Interviewer: A tryptophan on a helix is the landmark of this site on the Kirola-like protein from Nelumbo nucifera. The binder is a nanobody, numbered sequentially along its chain.

The target is: MAQTSKLESEIEIKSPAREYFKHFLDHTIHFHKVTPHDSRRVHILEGDGKSVGSITSWNYLSDDGKVLSAKAELEALDEENMSLTLRFFQGDIAQLYKYYKLNVQVIENKEKSFVKCCIEYEKVDEGVADSNMYMDAACRLVNWMDSYALQA

The starting binder is: QVQLVESGGGLVQAGGSLRLSCTASGYTGPFLLMAWYRQAPGKERELVAAIYLNGDAIYADSVKGRFTISRDNTKNTVSLQMDSLKPEDTAVYYCNAVRVDRELEEAIDFWGQGTQVTVSS

Predicted structure:
Amino acid sequence: MAQTSKLESEIEIKSPAREYFKHFLDHTIHFHKVTPHDSRRVHILEGDGKSVGSITSWNYLSDDGKVLSAKAELEALDEENMSLTLRFFQGDIAQLYKYYKLNVQVIENKEKSFVKCCIEYEKVDEGVADSNMYMDAACRLVNWMDSYALQA
Amino acid sequence: QVQLVESGGGLVQAGGSLRLSCTASGYTGPFLLMAWYRQAPGKERELVAAIYLNGDAIYADSVKGRFTISRDNTKNTVSLQMDSLKPEDTAVYYCNAVRVDRELEEAIDFWGQGTQVTVSS
Repeated sequence: MAQTSKLESEIEIKSPAREYFKHFLDHTIHFHKVTPHDSRRVHILEGDGKSVGSITSWNYLSDDGKVLSAKAELEALDEENMSLTLRFFQGDIAQLYKYYKLNVQVIENKEKSFVKCCIEYEKVDEGVADSNMYMDAACRLVNWMDSYALQA
Repeated sequence: QVQLVESGGGLVQAGGSLRLSCTASGYTGPFLLMAWYRQAPGKERELVAAIYLNGDAIYADSVKGRFTISRDNTKNTVSLQMDSLKPEDTAVYYCNAVRVDRELEEAIDFWGQGTQVTVSS
């Protein structure tokens, strides 16, 4: 059953789009928590974290306060169009989803810049509850990186 | 030495309102993130609302539409307007502020001592 679900969110950012995208690529390890236990960083496991094929480990906090982890591969990177795709393939996230990808696209039109987050996923079975936890985390990361870039 | 001081807690009846305020001293630069957390007896501390330096705010689902976070960067103050209060909002509310140490590539958290909010039925 090829049942792919999609979540989308668009977040306005205050930093210039190209600068934001470079900081996103260079400094994902500055990801910061919004919850008491979410002080974990992204860890580079293979590659440099910025090239296709790089593998990272992500720690994050579940809705009920437990520390969870996932591995991600940088599956696609389009520097010209400021887009990247992370495929989450191992760890706690893989207990719920057969397929889980996050696409981040920085968009610049005339006077404003935005980050579009698109999550594409397939649950392991119908018993998995719907959750906005991962989109909420992605939006927090976007705002964190925008605020980080504004301090630069 | 960074210090965060909360105010505005107290006892209120269900349906009422309170405004929490928190001011940071001992640091003149902007905090990347300011937030309110809460902890009820026997429960884990949980995020209530956060506001980023870029001005965007996020809220726990349980408070969306009822609580509003705001910040004043010139005074390093964060506030939480709490409307339509419910007994389940009863908790100690903690102010949190985060800055980044770019040399260490680390986020540094600061916490207030907490202020009690009690919502009676």

How do they meet?

Designer: Structures and outcomes here are all predictions, with no measurements behind them. Binder Leu32, Tyr52, Val98, Val100 and Ala107 surround that tryptophan, target Trp144. Each round swaps binder residues in the incumbent, the best design so far, which only an improvement replaces.

Interviewer: Does Leu32→Val/Val98→Glu enhance affinity?

Designer: No, predicted affinity is greatly diminished. The shorter Val32 loses target Gln151. Glu98 hydrogen-bonds to target Trp144 but leaves target His32, and binder Ala107 comes off the tryptophan. Burying a charge may be costly, though neither swap is isolated.

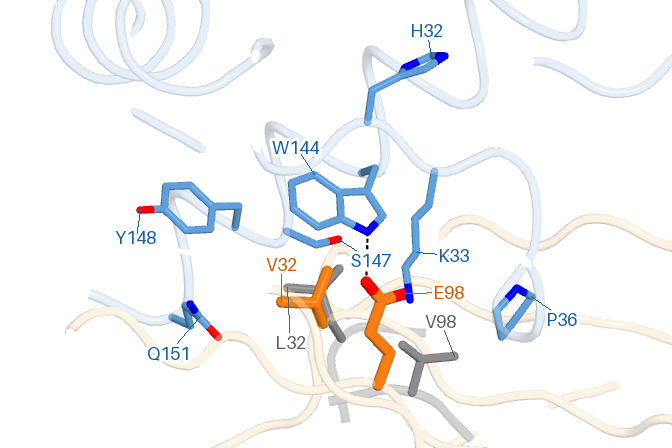
Leu32→Val/Val98→Glu near target His32, Trp144 and Gln151, with old side chains gray, new ones orange and target residues blue. Dashes in these pictures mark polar contacts in a single prediction; the text counts only contacts that most of the models share.

Interviewer: What follows from Arg102→Gln/Glu106→Asp?

Designer: Decline, predicted to be large. Arg102 lies against target Tyr148 and Gln151, and Glu106 forms a salt bridge with target Arg41. The shorter replacements may not reach, but the variant has no reliable pose to inspect.

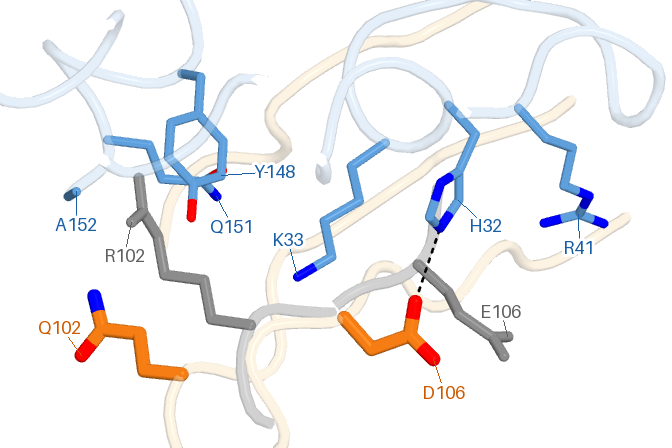
Arg102→Gln/Glu106→Asp near target Arg41, Tyr148 and Gln151.

Interviewer: Does Tyr52→Pro bind less well than the incumbent?

Designer: Yes, far less well in the model. In CDR2, Tyr52 rests on target Asn143 and Trp144. Proline removes the aromatic ring and constrains the backbone, perhaps explaining why no clear placement emerges.

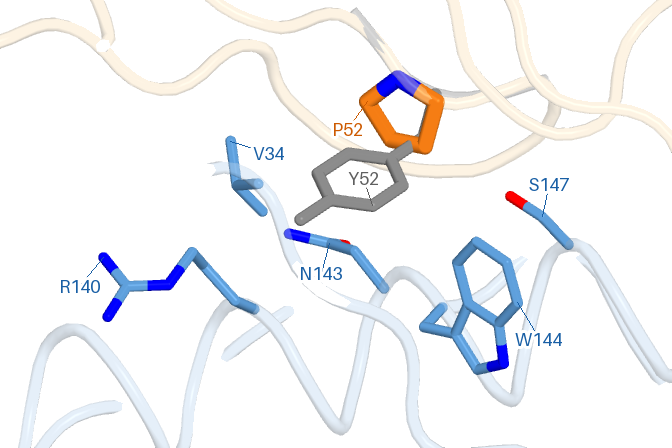
Tyr52→Pro laid onto the earlier pose, beside target Asn143 and Trp144.

Interviewer: Is affinity enhanced by Tyr52→Leu?

Designer: No, computed affinity is diminished. Leucine keeps both partners, but the binder shifts. Its CDR2 gains contacts along the target helix, while its Val98 and Val100 lose target Trp144 and its Leu32 loses target Gln151. Uncovering the tryptophan seems a poor trade.

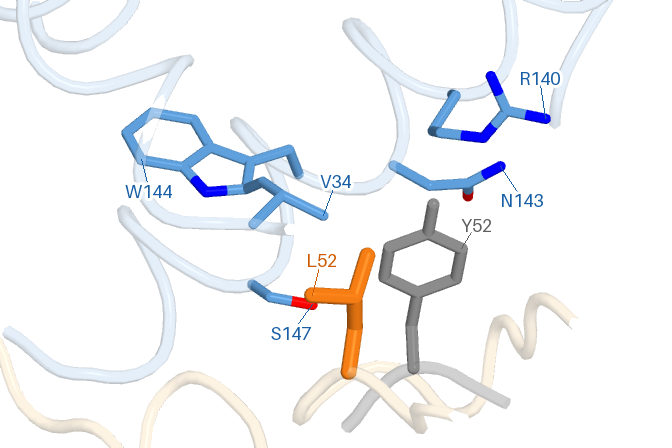
Tyr52→Leu with target Asn143, Trp144 and Ser147.

Interviewer: A verdict on Tyr52→Phe/Val100→Ile?

Designer: Decline, a steep one by prediction. Position 52 loses its hydroxyl, and position 100 grows where valine meets target Trp144 and Tyr148. With the pose uncertain, either could be responsible.

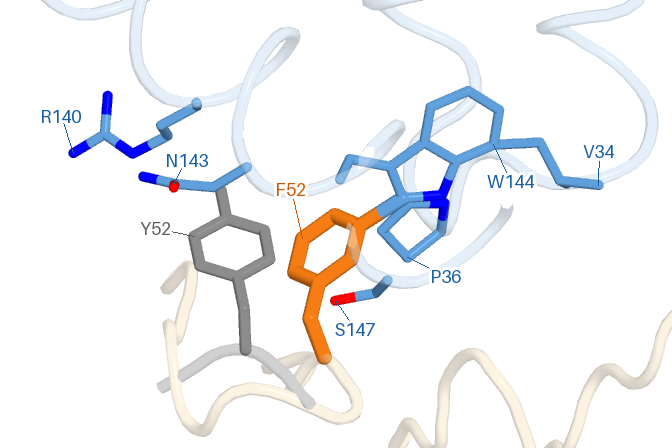
Tyr52→Phe beside target Asn143 and Trp144.

Interviewer: Does Tyr52→Ser/Ile58→Phe weaken binding?

Designer: Yes, modelled binding is much weaker, without a dependable pose. The pair removes a ring beside target Trp144 and adds one where Ile58 touches target Arg140, possibly misplacing bulk.

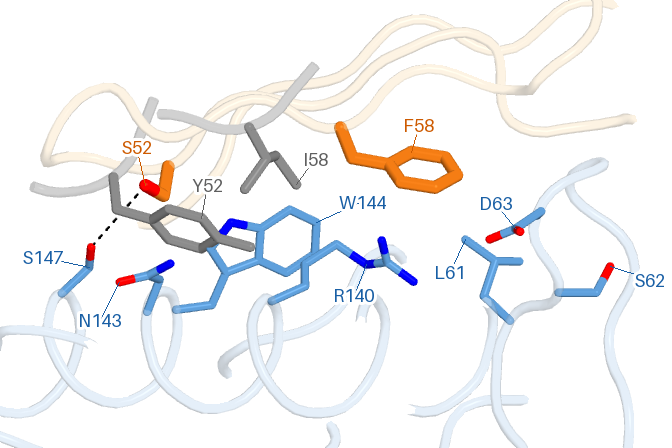
Tyr52→Ser/Ile58→Phe near target Arg140 and Trp144.

Interviewer: Does Tyr52→Thr/Leu53→His raise affinity?

Designer: No, expected affinity falls sharply. Leu53 sits against target Ser147 and hydrogen-bonds to it through the backbone. Both swaps reduce hydrophobic surface, but the variant's placement is too doubtful to establish a cause.

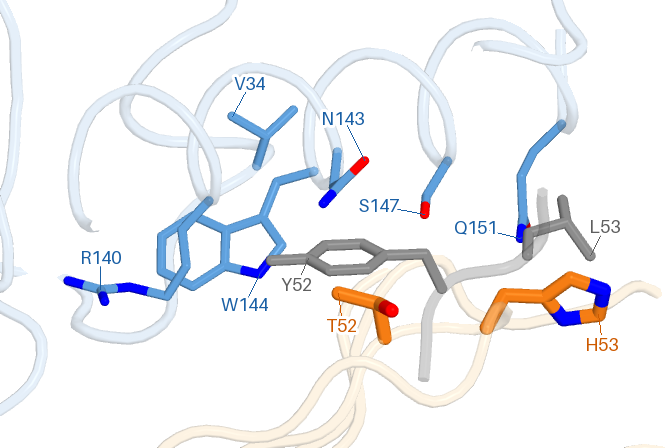
Tyr52→Thr/Leu53→His with target Trp144 and Ser147.

Interviewer: How would you sum up Asp109→Asn?

Designer: A large predicted decline, with no settled pose. Asp109 in CDR3 forms a salt bridge with target Lys33. Asparagine is similar in shape but neutral, which suggests that the charge matters.

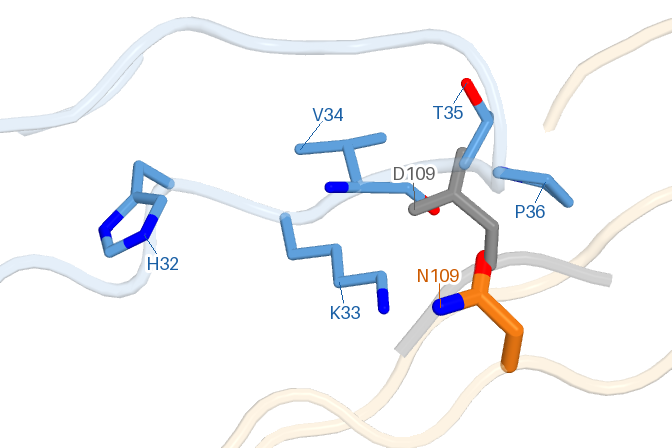
Asp109→Asn beside target Lys33.

Interviewer: Does Ile58→Thr/Ala107→Thr bind less well?

Designer: No, about as well, by prediction. Thr58 gives up target Arg140, Thr107 stays on target Trp144, and binder Val100 picks up target Phe31. The arginine contact may be dispensable. The starting design remains the incumbent.

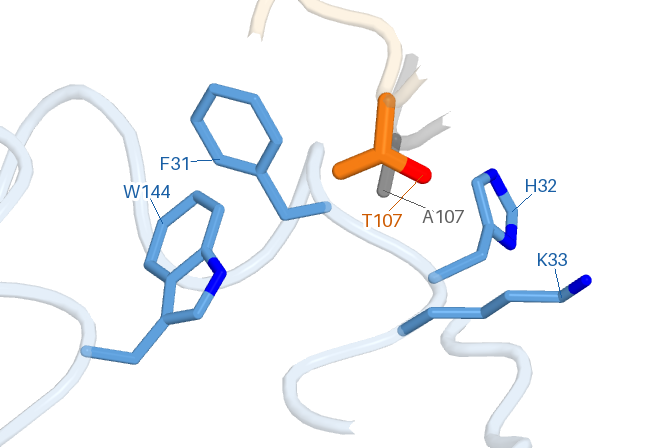
Ala107→Thr near target Phe31 and Trp144.

Interviewer: Does Leu53→Lys/Asp56→Gln show enhanced affinity?

Designer: No, it is computed to be far lower. The original residues touch target Ser147 and Asn143, respectively. Making CDR2 more positive might be unfavorable, though no trustworthy pose supports that reading.

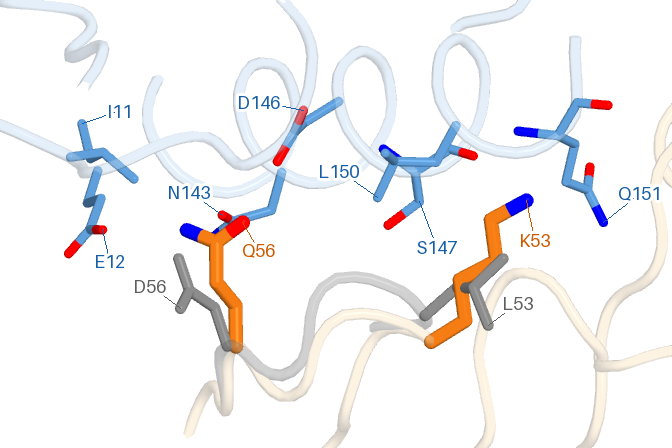
Leu53→Lys/Asp56→Gln laid onto the earlier pose, near target Asn143 and Ser147.

Interviewer: Your verdict on Leu33→Asp/Glu106→Tyr?

Designer: Decline, severe in the model. Leu33 only grazes target His32, Val34 and Trp144, so aspartate brings charge near largely nonpolar groups. Tyr106 cannot keep the salt bridge to target Arg41. Either might hurt, and the new contacts are unresolved.

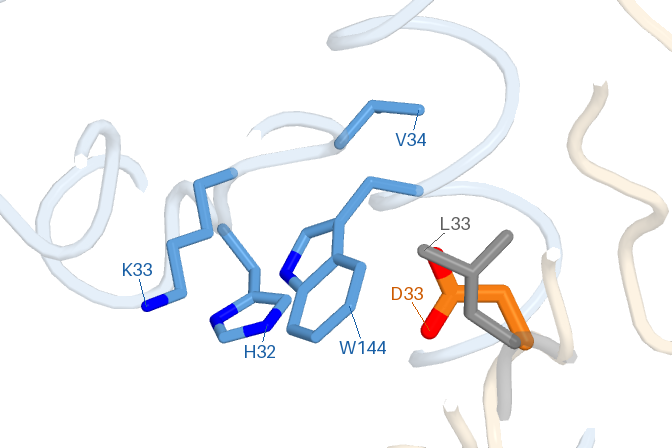
Leu33→Asp laid onto the earlier pose, near target His32, Val34 and Trp144.

Interviewer: Is binding poorer with Leu32→Asp/Tyr52→Phe?

Designer: Yes, predicted binding is far poorer, and the geometry unclear. Leu32 in CDR1 covers target Trp144, Ser147, Tyr148 and Gln151, probably an awkward place for a carboxylate. The hydroxyl missing from position 52 could also contribute.

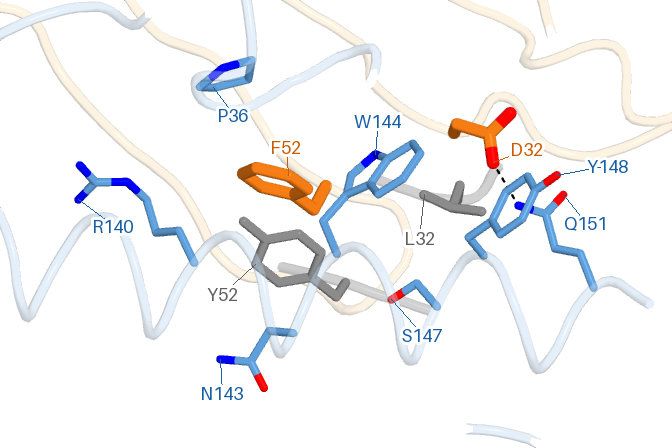
Leu32→Asp/Tyr52→Phe with target Trp144 and Tyr148.

Interviewer: Does Leu32→Val/Asp56→Phe enhance affinity?

Designer: Yes, predicted affinity is enhanced, and this becomes the incumbent. Val32 keeps target Trp144 and Ser147 while releasing Tyr148 and Gln151. Phe56 meets target Asn143 as aspartate does, and binder Leu53 gains target Leu150. A broad, neutral ring may cover the asparagine better, but neither swap earns the credit alone.

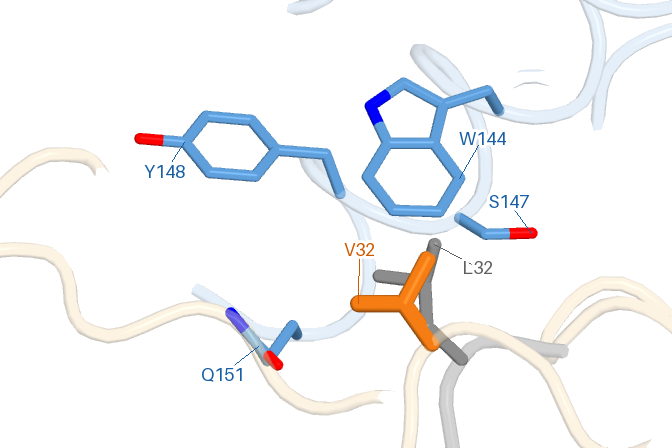
Leu32→Val near target Trp144, Ser147, Tyr148 and Gln151.

Interviewer: What effect does Tyr52→Ser/Leu53→Ile have?

Designer: None to speak of in the prediction, so the incumbent stays. Ser52 keeps target Trp144 but loses Asn143, while Ile53 preserves leucine's contacts. The binder shifts: its Val32 trades target Trp144 for Val34, Tyr148 and a backbone hydrogen bond to Ser147, and contacts with target Pro36 and Lys14 drop away. These changes don't explain why serine is tolerated here when its earlier pairing fares so badly.

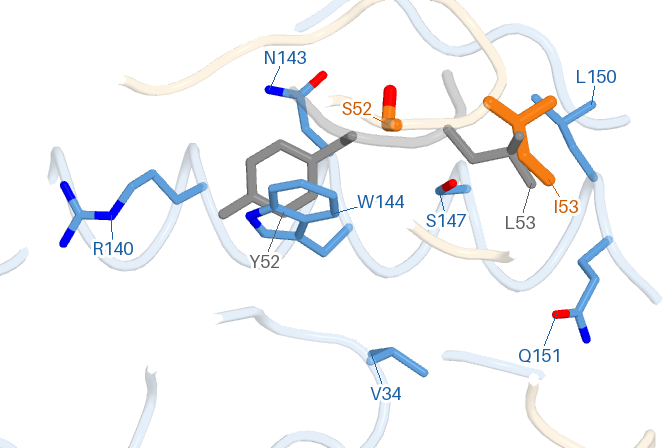
Tyr52→Ser/Leu53→Ile with target Trp144, Ser147 and Leu150.

Interviewer: Does Tyr52→Arg bind less well?

Designer: Yes, it is expected to bind far less well, and it finds no convincing pose. A long, charged side chain may fit poorly in tyrosine's place against target Asn143 and Trp144, especially with target Arg140 nearby.

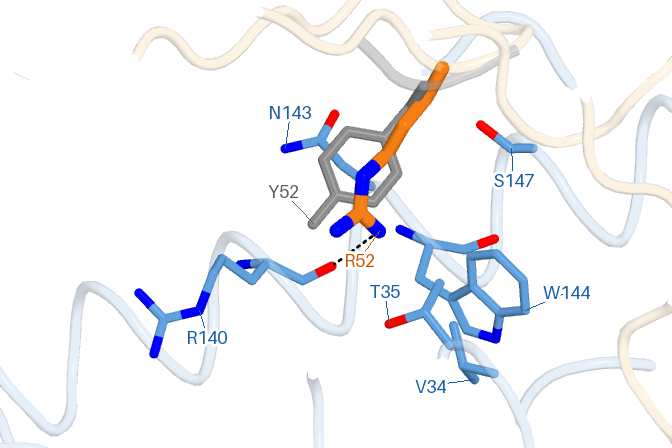
Tyr52→Arg beside target Arg140, Asn143 and Trp144.

Interviewer: Does Leu53→Tyr enhance affinity over the incumbent?

Designer: Yes, modelled affinity is enhanced, and the swap is kept. Tyr53 retains the backbone hydrogen bond to target Ser147 and, like leucine, lies against target Ser147, Leu150 and Gln151. Its ring may cover that stretch of helix more fully. Elsewhere, the backbone of binder Phe31 gains a hydrogen bond to target Gln151, binder Glu105 gains one to target His27, and binder Leu47 reaches target His37.

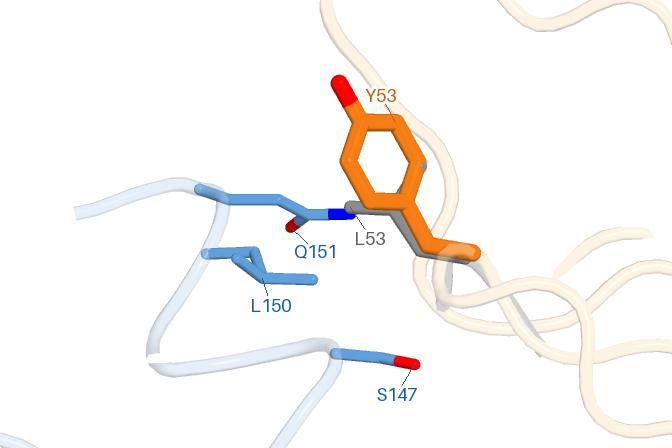
Leu53→Tyr with target Ser147, Leu150 and Gln151.

Interviewer: Which design is best overall?

Designer: The one carrying Leu32→Val/Leu53→Tyr/Asp56→Phe. It is predicted to bind far better than the start, with a confidently modelled interface.

Its sequence is: QVQLVESGGGLVQAGGSLRLSCTASGYTGPFVLMAWYRQAPGKERELVAAIYYNGFAIYADSVKGRFTISRDNTKNTVSLQMDSLKPEDTAVYYCNAVRVDRELEEAIDFWGQGTQVTVSS

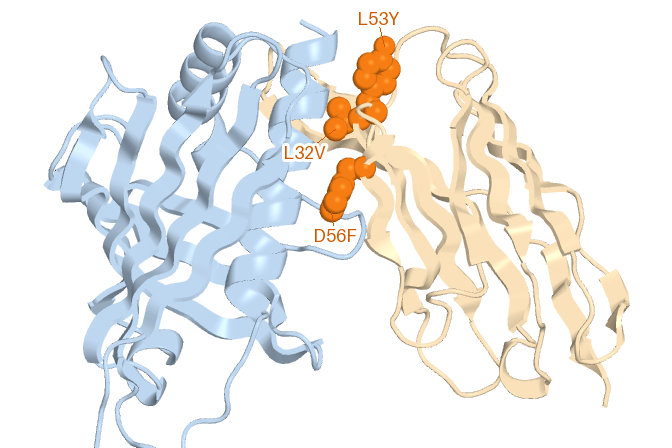
The final complex, target pale blue and binder pale orange, with Leu32→Val/Leu53→Tyr/Asp56→Phe as orange spheres.

Interviewer: What does this target want from a binder?

Designer: The predictions favor uncharged, mostly hydrophobic side chains around target Trp144, supplied by binder Val32, Tyr52, Val98, Val100 and Ala107. Along the same helix, they favor an aromatic at binder position 53 and, together with Val32, phenylalanine at 56. Between those rings, binder Asn54 hydrogen-bonds to target Lys14, Asn143 and Asp146, although no swap tests it.

They also favor a negative charge at binder position 109, facing target Lys33, and keeping the binder's Arg102 and Glu106, whose separate contributions remain unknown. They argue against proline, leucine or arginine at 52 and, less certainly because those swaps come paired with others, against acidic residues at 32, 33 or 98.